Tuning a nanobody against a Sulfobacillus nucleotidyltransferase

An aspartate on one of the target's strands is the landmark of this site: it belongs to a cluster of acidic side chains, and the starting nanobody reaches it from both CDR1 and CDR3. The target is a predicted nucleotidyltransferase from Sulfobacillus thermosulfidooxidans, possibly just one domain of it. Every structure and verdict here comes from computation, not from measured binding.

Target sequence: MLHPVIVQHLDALRALCEQEQISQCVIFGSATRTDFRAGISDVDIIVTFEPDQVVTAFRLSRLAQTISQIVGHSVDLHTWSEIHPKIQSIIKRNGVTIFERRAG

Starting nanobody: QVKLQQSGGGLVQPGGSLRLSCAASESVRYILYMGWYRQAPGNQRELVATIARDGTPLYADSVKGRFTISRDNAKNTVYLQMNNLEPGDTAVYYCNLKQLDLGLRKYHYWGQGTQVTVSS

Co-folded model of the target and the binder:
């Protein structure tokens, strides 16, 4: 289940993923549950870039700011490698993938 | 309950350096990141730096190139090396630990605060 604050902007978010060479975008946390509080809660997002992309802290920070402007909430942007494997498994079961590029 | 114990800080001249440390009282499972925030009188608390589980750092624009964050996972400790300090860096610095639980809920733990004063 995905909170309306995200659903209302899916087209813009997917377009941004295409523009930024993102291969997967997964929403997790309160934005996928009933306890999300509009105007208060952060939006937790995992992004994966295309293999040929250079990923820097600066790029992630700018991307988080852009997504935050789109959805109107603070964004915590993550990569899979920074998250404990047990938590990764839970996110893979319970998170909502909003963009995924076909493997080529 | 996890407690964050801060050390370091103090008074330095502009251009000086300080190192802050923050130790968790016990190992915290499923740490997302640890970091530092600061609050000057009359201002809201602002992010200074974080370091993720995999060692990836993130810095506020105002401290990039001057501050370095690092973490020792075995000691449950995060460090902030602050170089080329400016009067604008004067604030109380707070250690922060962010955790996810198995229900994917976030929890925040805060240290007691450490005063850093940069003045001639």
């Amino acid at each position: 289940m995905l909170h309306p604050v995200i659903v209302q902007h899916l087209d813009a978010l997917r377009a941004l993923c295409e523009q930024e060479q993102i291969s997967q975008c997964v929403i997790f946390g309160s934005a996928t549950r009933t306890d999300f509080r509009a105007g208060i809660s952060d939006v937790d997002i995992i992004v994966t870039f295309e293999p040929d992309q250079v990923v820097t802290a600066f790029r992630l920070s700018r991307l988080a700011q852009t997504i935050s402007q789109i959805v109107g909430h603070s964004v915590d942007l993550h990569t899979w490698s920074e998250i404990h494997p047990k938590i990764q498994s839970i996110i893979k079961r319970n998170g909502v993938t909003i963009f995924e590029r076909r493997a080529g | 309950q996890v407690k964050l114990q801060q050390s370091g800080g103090g008074l330095v001249q502009p251009g000086g350096s300080l190192r802050l440390s923050c130790a968790a009282s016990e190992s915290v499972r499923y740490i997302l990141y640890m970091g530092w925030y600061r609050q000057a009188p009359g201002n809201q608390r602002e992010l200074v730096a974080t370091i993720a589980r995999d060692g990836t750092p993130l810095y506020a624009d105002s401290v990039k190139g001057r501050f370095t964050i690092s973490r020792d996972n075995a000691k449950n400790t995060v460090y902030l090396q602050m170089n080329n300090l400016e009067p604008g860096d004067t604030a109380v610095y707070y250690c922060n630990l962010k955790q996810l639980d198995l229900g994917l809920r976030k929890y925040h733990y805060w240290g007691q605060g450490t005063q850093v004063t940069v003045s001639s």

Numbering runs sequentially along each chain, with no antibody scheme. That aspartate is target D76, clustered with D42 and D44. The site also includes a nonpolar patch of F28, I87, I90 and I91, and a mostly polar stretch from S81 to K86. Mutations are always in the nanobody, and each candidate is built on and compared with the running best, initially the starting sequence.

Candidate 1 is L102->Y, in CDR3, where the leucine rests against I90 on a target helix. Predicted affinity decreases. The tyrosine keeps I90 and adds target K86, but elsewhere the binder loses the hydrogen bonds from Y33 to target D76 and from the L104 backbone to target R33, along with the salt bridge from R105 to target D35. The larger ring may push the loop out of position, costing more than the new contact returns.

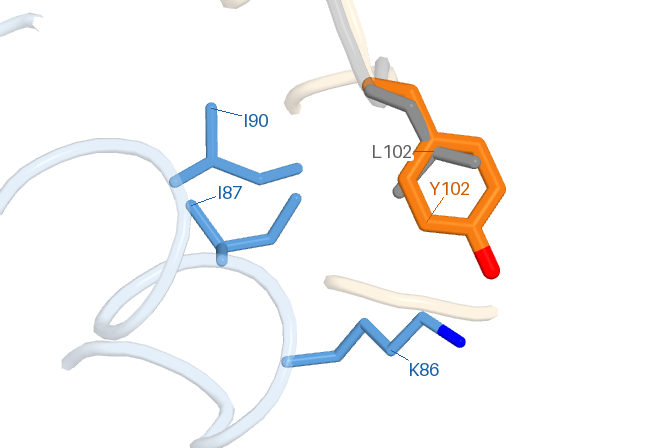
L102->Y beside target K86, I87 and I90, with the old side chain in gray, the new one in orange and target residues in blue. The close-ups each come from a single predicted structure, whose polar contacts are dashed; the discussion ignores those that don't recur across predictions.

Candidate 2 tries Y30->E in CDR1, replacing a ring that lies across target H84, K86 and I87. The predicted effect is neutral, so the starting design stays. Glutamate retains only I87. Binder Y33 switches its hydrogen bond from target D76 to E82, and the L104 backbone bond disappears. The full reach of the tyrosine is apparently dispensable in this case, perhaps because a negative charge is comfortable near target K86, although no salt bridge appears.

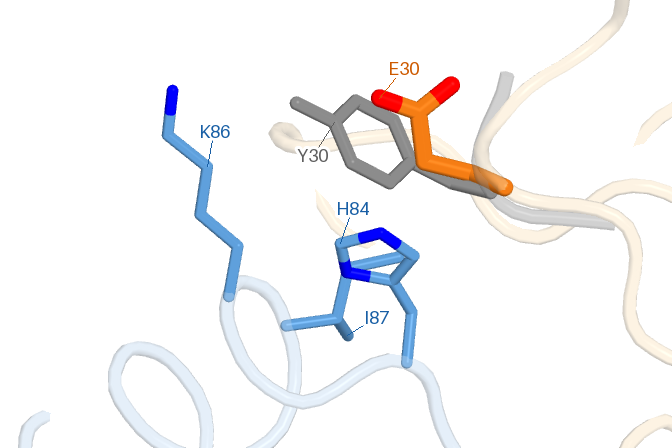
Y30->E with target H84, K86 and I87.

Candidate 3 combines Y30->R/D101->N/G103->I. Y30 covers target H84, K86 and I87, while in CDR3, D101 only grazes target I87 and G103 only grazes target R33. This is expected to be a much weaker binder. The complex cannot be modelled reliably, so there are no new contacts to inspect. An arginine near target K86 could be repelled, and a branched residue in place of glycine could strain the loop, but the three changes cannot be separated.

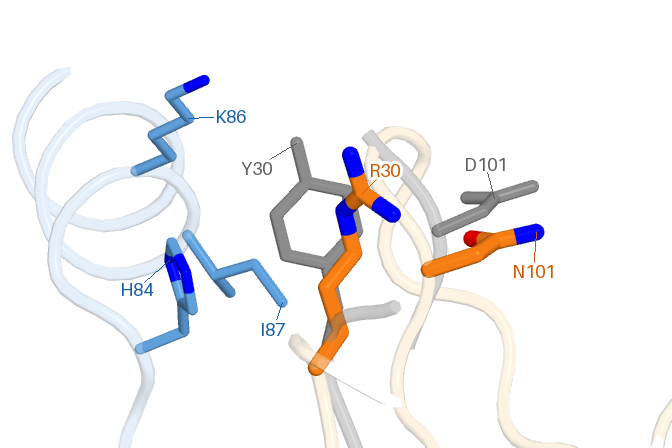
Y30->R and D101->N with target H84, K86 and I87.

Candidate 4 makes L58->V in CDR2, shortening a side chain that leans on A57 in a target helix. Predicted affinity is essentially unchanged, and the mutation is not kept. Valine still reaches A57, while the hydrogen bond from binder Y33 to target D76 drops out. The small nonpolar contact seems to be served about as well by the shorter residue.

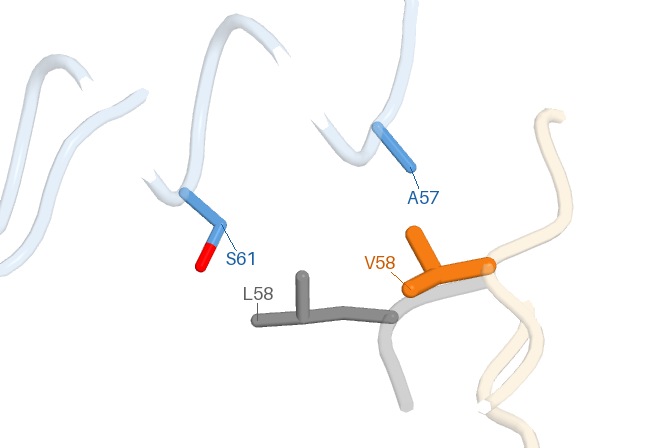
L58->V next to target A57 and S61.

Candidate 5 brings together Y30->R/L58->A/L100->I. The original residues touch, respectively, the target's H84/K86/I87 surface, its A57 and its F28. The combination is computed to be unfavorable, and no dependable binding arrangement emerges. It shares Y30->R with candidate 3, which casts suspicion on a positive charge near target K86, though that mutation has company both times.

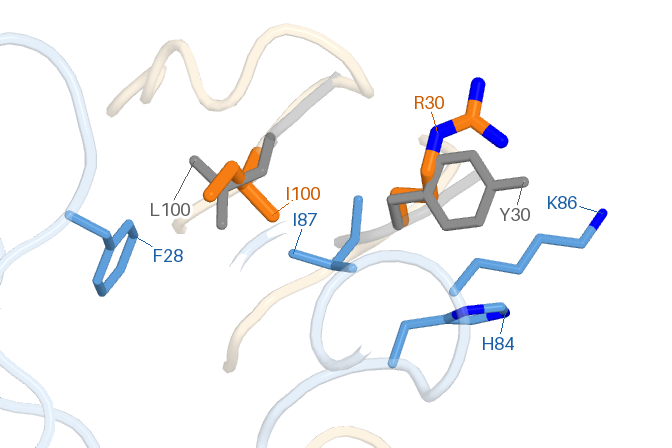
Y30->R and L100->I with target F28, H84, K86 and I87.

Candidate 6 takes L100->I alone, at the CDR3 position that sits against target F28. Predicted affinity increases, and this becomes the running best. Isoleucine contacts both F28 and I87 of the target, and binder D61 picks up target F58. The gain comes despite losing the Y33 and L104 hydrogen bonds and the contact between binder D54 and target E82. Branching closer to the backbone may fit this nonpolar patch better or steady the loop. The result also suggests that the trouble in candidate 5 came from its other mutations.

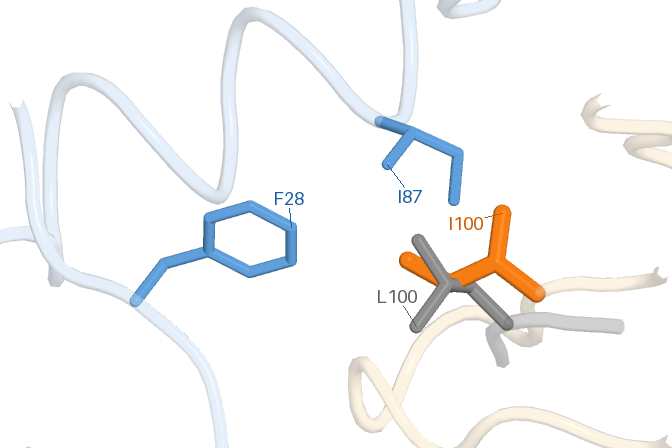
L100->I with target F28 and I87.

Candidate 7 is Y30->D, again replacing the ring that spans target H84, K86 and I87. The predicted effect is strongly negative, and the model no longer settles on a trustworthy complex. Charge alone cannot explain this, since glutamate was tolerated, albeit before L100->I. Aspartate is one methylene shorter, so it may fail to cover I87 and instead hold its carboxylate against that nonpolar surface.

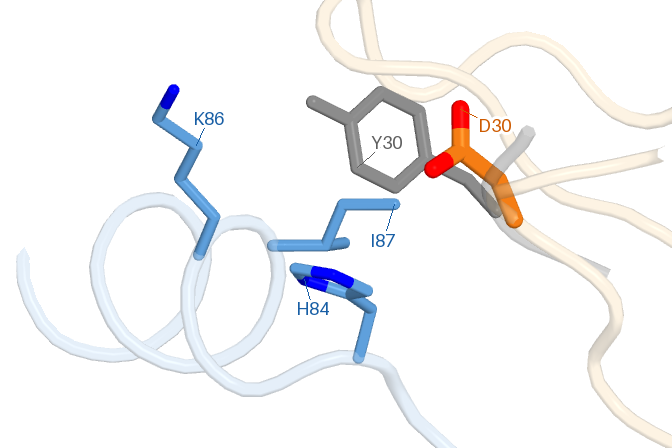
Y30->D with target H84, K86 and I87.

Candidate 8 pairs K98->E/L104->R in CDR3. K98 forms a salt bridge with target D76, and L104 nestles among target F28, I90 and I91. Predicted affinity decreases sharply, with no credible placement of the nanobody. Either change could be responsible: glutamate would face a like charge at D76, and arginine would bring a charge into a hydrophobic patch close to target R33.

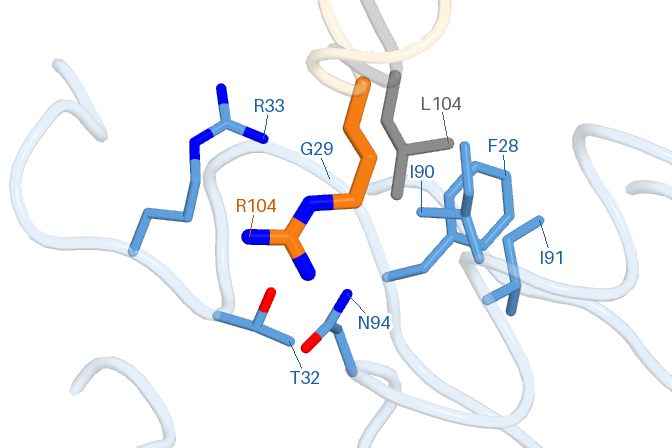
L104->R among target residues including F28, R33, I90 and I91.

Candidate 9 carries Y30->I/G103->A/K106->D. Y30 lies on target H84, K86 and I87, G103 brushes target R33, and K106 in CDR3 forms salt bridges with target D42, D44 and D76. The set is computed to be highly unfavorable, and the predicted complex is too uncertain to read. Reversing the charge at 106 is the obvious chemical suspect, since it aims an aspartate at a cluster of aspartates, but it is not tested on its own.

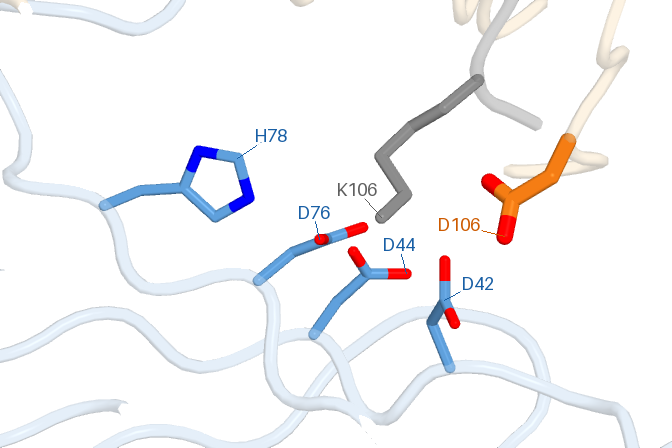
K106->D with target D42, D44, D76 and H78.

Candidate 10 introduces Y33->R/T56->R. In the running best, Y33 in CDR1 has no lasting contact with the target, and T56 in CDR2 just skims target S81. The result is expected to be a stronger binder, and both mutations are carried forward. Binder R33 forms a salt bridge with target D76, while R56 stretches over target A57 and L60. Binder D54 regains target E82, though R53 loses target I83 and D61 loses target F58. Both arginines plausibly help, one through its charge and one through its long aliphatic stem, but their shares are unknown.

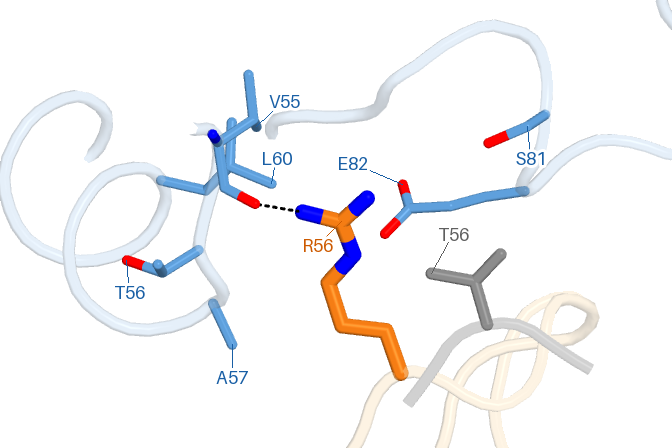
T56->R with target residues including A57, L60, S81 and E82.

Candidate 11 is Y30->I/I100->F/L102->D. At this stage Y30 touches target H84, K86 and I87, I100 touches I87, and L102 touches K86 and I90. Predicted affinity decreases by a large margin. The new contacts look respectable: I30 keeps H84 and I87, F100 moves over to F28, D44 and H78, and D102 forms a salt bridge with K86 while staying against I90. However, binder R29 now sits near the like charge of target K86, and K106 fits less closely against target D44. A carboxylate on I90, or a ring crowding the acidic cluster, may outweigh the new salt bridge.

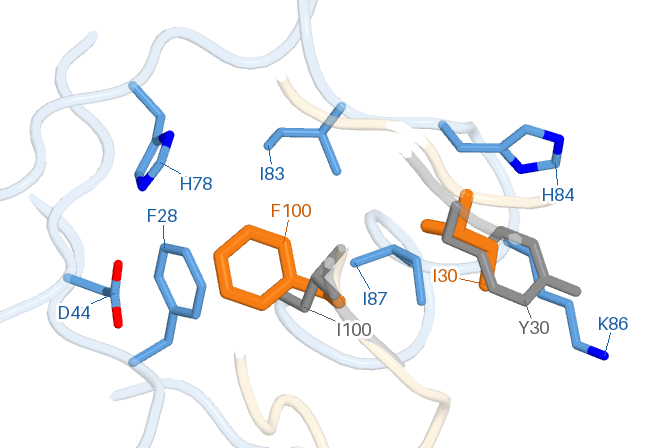
I100->F and Y30->I with target residues including F28, D44, H78, H84 and I87.

Candidate 12 changes CDR2 with R53->K/R56->V. R53 lies along target E82 and H84, and R56 covers target A57 and L60. Here the predicted effect is negative. Lysine keeps only a glancing contact with E82, and valine makes no consistent contact at all. Both positions give up surface, so either could account for the decline, and keeping the positive charge at 53 does not preserve its contacts.

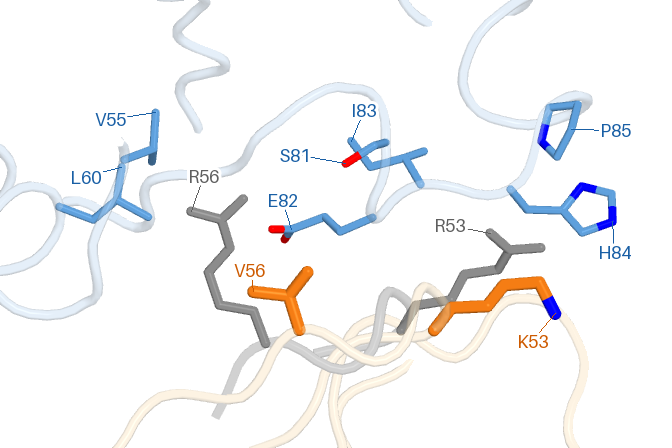
R53->K and R56->V with target residues including L60, E82 and H84.

Candidate 13 tests R53->N by itself, replacing the arginine that contacts target E82 and H84. It is expected to be a weaker binder. Asparagine holds E82 but not H84, and the binder also loses the L32 contact with target H78 and a backbone hydrogen bond from G103 to target R33. Arginine probably suits this spot through a combination of length, a flat guanidinium group and a charge complementary to E82.

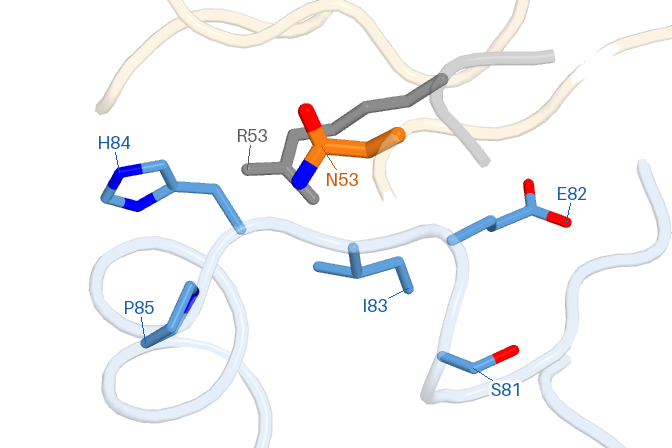
R53->N beside the target stretch from S81 to P85.

Candidate 14 makes G103->D, at a CDR3 glycine whose backbone hydrogen bonds to target R33. The predicted effect is negligible, and the glycine stays. Aspartate keeps the same backbone bond and forms no salt bridge. Its side chain probably points into solvent, and the loop apparently does not strictly require glycine here.

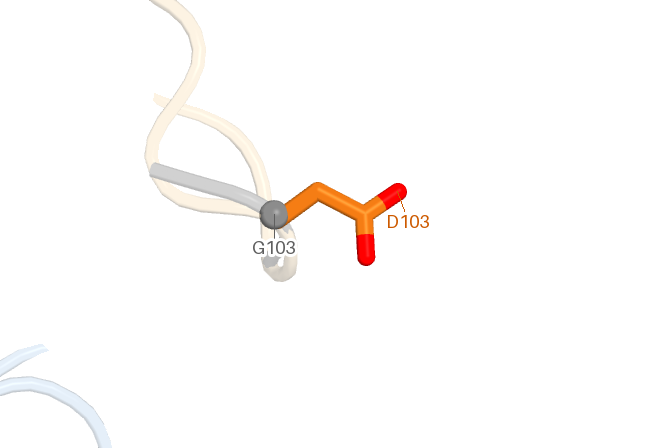
G103->D, with no target residue close enough to be drawn.

Candidate 15 is D54->R in CDR2. The aspartate hydrogen bonds to target S81 and touches both S81 and E82, despite sharing the charge of E82. The swap is computed to be unfavorable. Arginine makes only slight contact with S81, the hydrogen bond is gone, and neighboring binder R53 loses target E82. Reversing the charge looks attractive on paper, but the position seems to need a short side chain with the right geometry for S81.

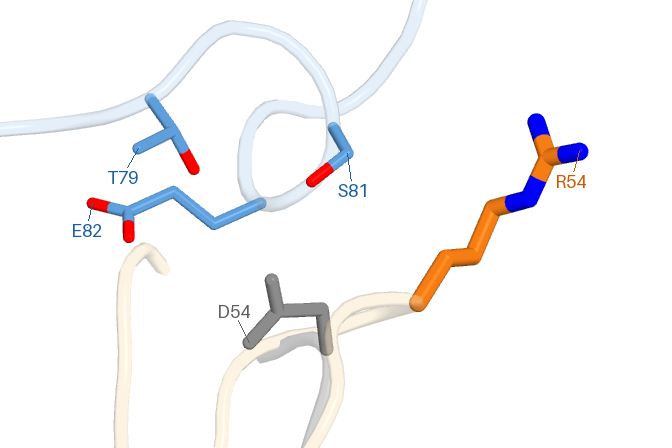
D54->R with target T79, S81 and E82.

Candidate 16 combines D54->N/L58->N/H108->T. D54 bonds to target S81 while sitting close to the like charge of E82, L58 rests on target A57, and H108 in CDR3 has no regular partner. Predicted affinity increases, and all three mutations enter the running best. N54 keeps the hydrogen bond and the contacts with S81 and E82, N58 only brushes A57, and T108 stays clear of the target. Binder R56 gains a hydrogen bond to target T79, while K98 loses its salt bridge with target D76. Removing the repulsion at 54 while preserving its shape is the likeliest explanation, although no variant isolates it.

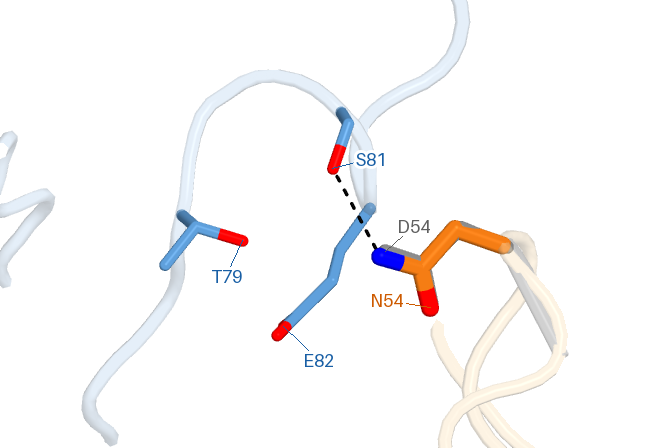
D54->N with target T79, S81 and E82.

Candidate 17 tries N54->P/D101->W/L102->I. N54 bonds to target S81 and touches E82, D101 grazes target I87, and L102 sits on target K86 and I90. The predicted effect is strongly negative. Proline is left with a marginal S81 contact, tryptophan engages I87 no better than aspartate did, and I102 trades K86 for I87. Binder I100 regains target F28, but R56 loses its bond to target T79. Losing the CDR2 hydrogen bonds may matter most, though the CDR3 changes could contribute.

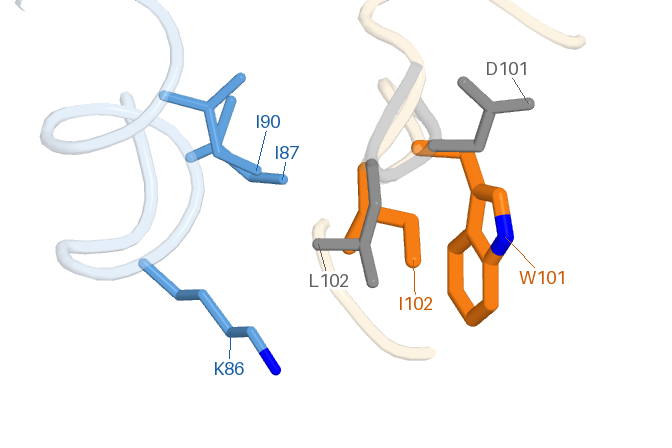
L102->I and D101->W with target K86, I87 and I90.

Candidate 18 consists of R29->P/R53->Y/I100->L. R29 in CDR1 has no persistent target contact, R53 lies on target E82 and H84, and I100 touches target I87. Predicted affinity decreases. P29 stays out of contact, Y53 spreads across target E82, I83, H84 and P85, and L100 reaches both F28 and I87. Meanwhile binder R56 loses target A57, and K106 loosens against target D44. Broader contact at the mutated positions does not explain the result, but the set does remove a positive charge near E82 and undo the favorable change from candidate 6.

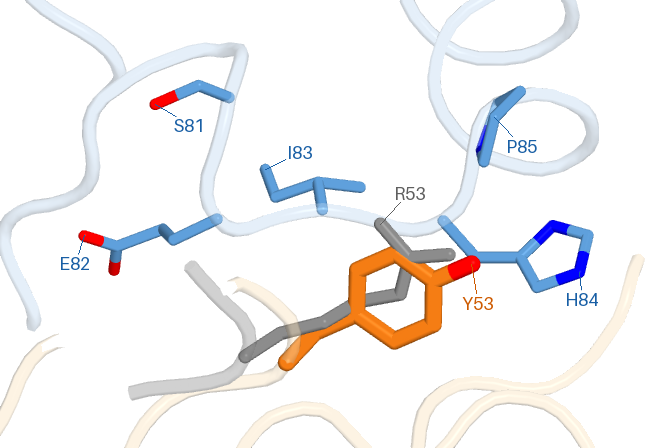
R53->Y beside the target stretch from S81 to P85.

Candidate 19 pairs N54->S/G103->Q. N54 hydrogen bonds to target S81 and contacts E82, while G103 now only skims target R33. This pair is computed to be unfavorable. Serine touches E82 but loses S81, and binder R56 again loses its bond to target T79. Q103 makes a backbone hydrogen bond to target R33. Since position 103 tolerated aspartate, the more likely cause is that serine is too short to do the asparagine's job.

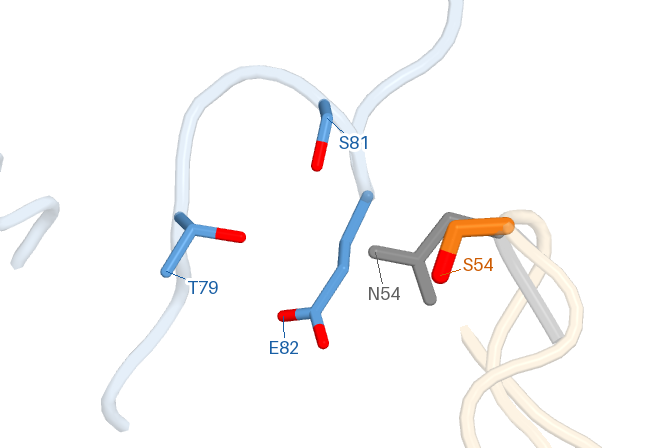
N54->S with target T79, S81 and E82.

The best design overall is candidate 16, which carries Y33->R/D54->N/T56->R/L58->N/L100->I/H108->T relative to the start. It is expected to be a much stronger binder than the starting nanobody, and its interface is modelled with confidence.

Final nanobody: QVKLQQSGGGLVQPGGSLRLSCAASESVRYILRMGWYRQAPGNQRELVATIARNGRPNYADSVKGRFTISRDNAKNTVYLQMNNLEPGDTAVYYCNLKQIDLGLRKYTYWGQGTQVTVSS

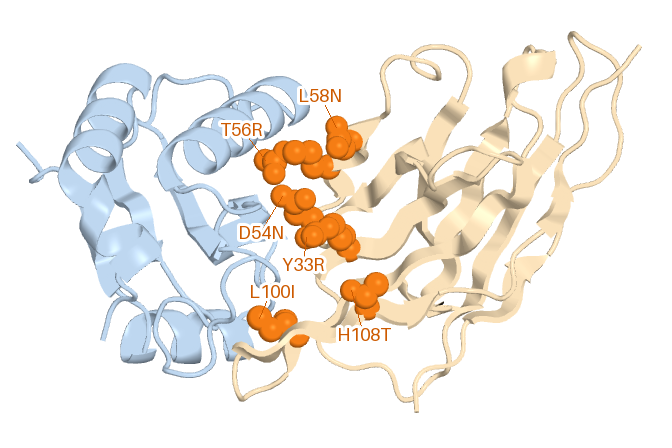
The final complex, with the target in pale blue, the binder in pale orange and side chains that differ from the start as orange spheres.

For this target, the predictions favor positive side chains facing the acidic cluster. Binder K106 pairs with target D42, D44 and D76, binder R33 with D76, and R105 with nearby D35. Over the target's F28, I87, I90 and I91, they favor medium aliphatic residues: isoleucine at binder 100 and leucine at 102 and 104. Binder Y30 and L32 border this patch, against target H84/I87 and H78 respectively.

In CDR2, the predictions favor long arginines around a short, neutral hydrogen bonding residue. R53 lies along target E82 and H84, N54 bonds to S81, and R56 covers A57 and L60 while bonding to T79 and, in the final model, forming a salt bridge with E82. Binder positions 58 and 103 appear more forgiving.

The single mutations argue against aspartate at binder 30, asparagine at 53, arginine at 54 and tyrosine at 102. Less directly, the combinations argue against acids facing the aspartate cluster, charges on the nonpolar patch, arginine at 30 and any residue at 54 that gives up the bond to target S81.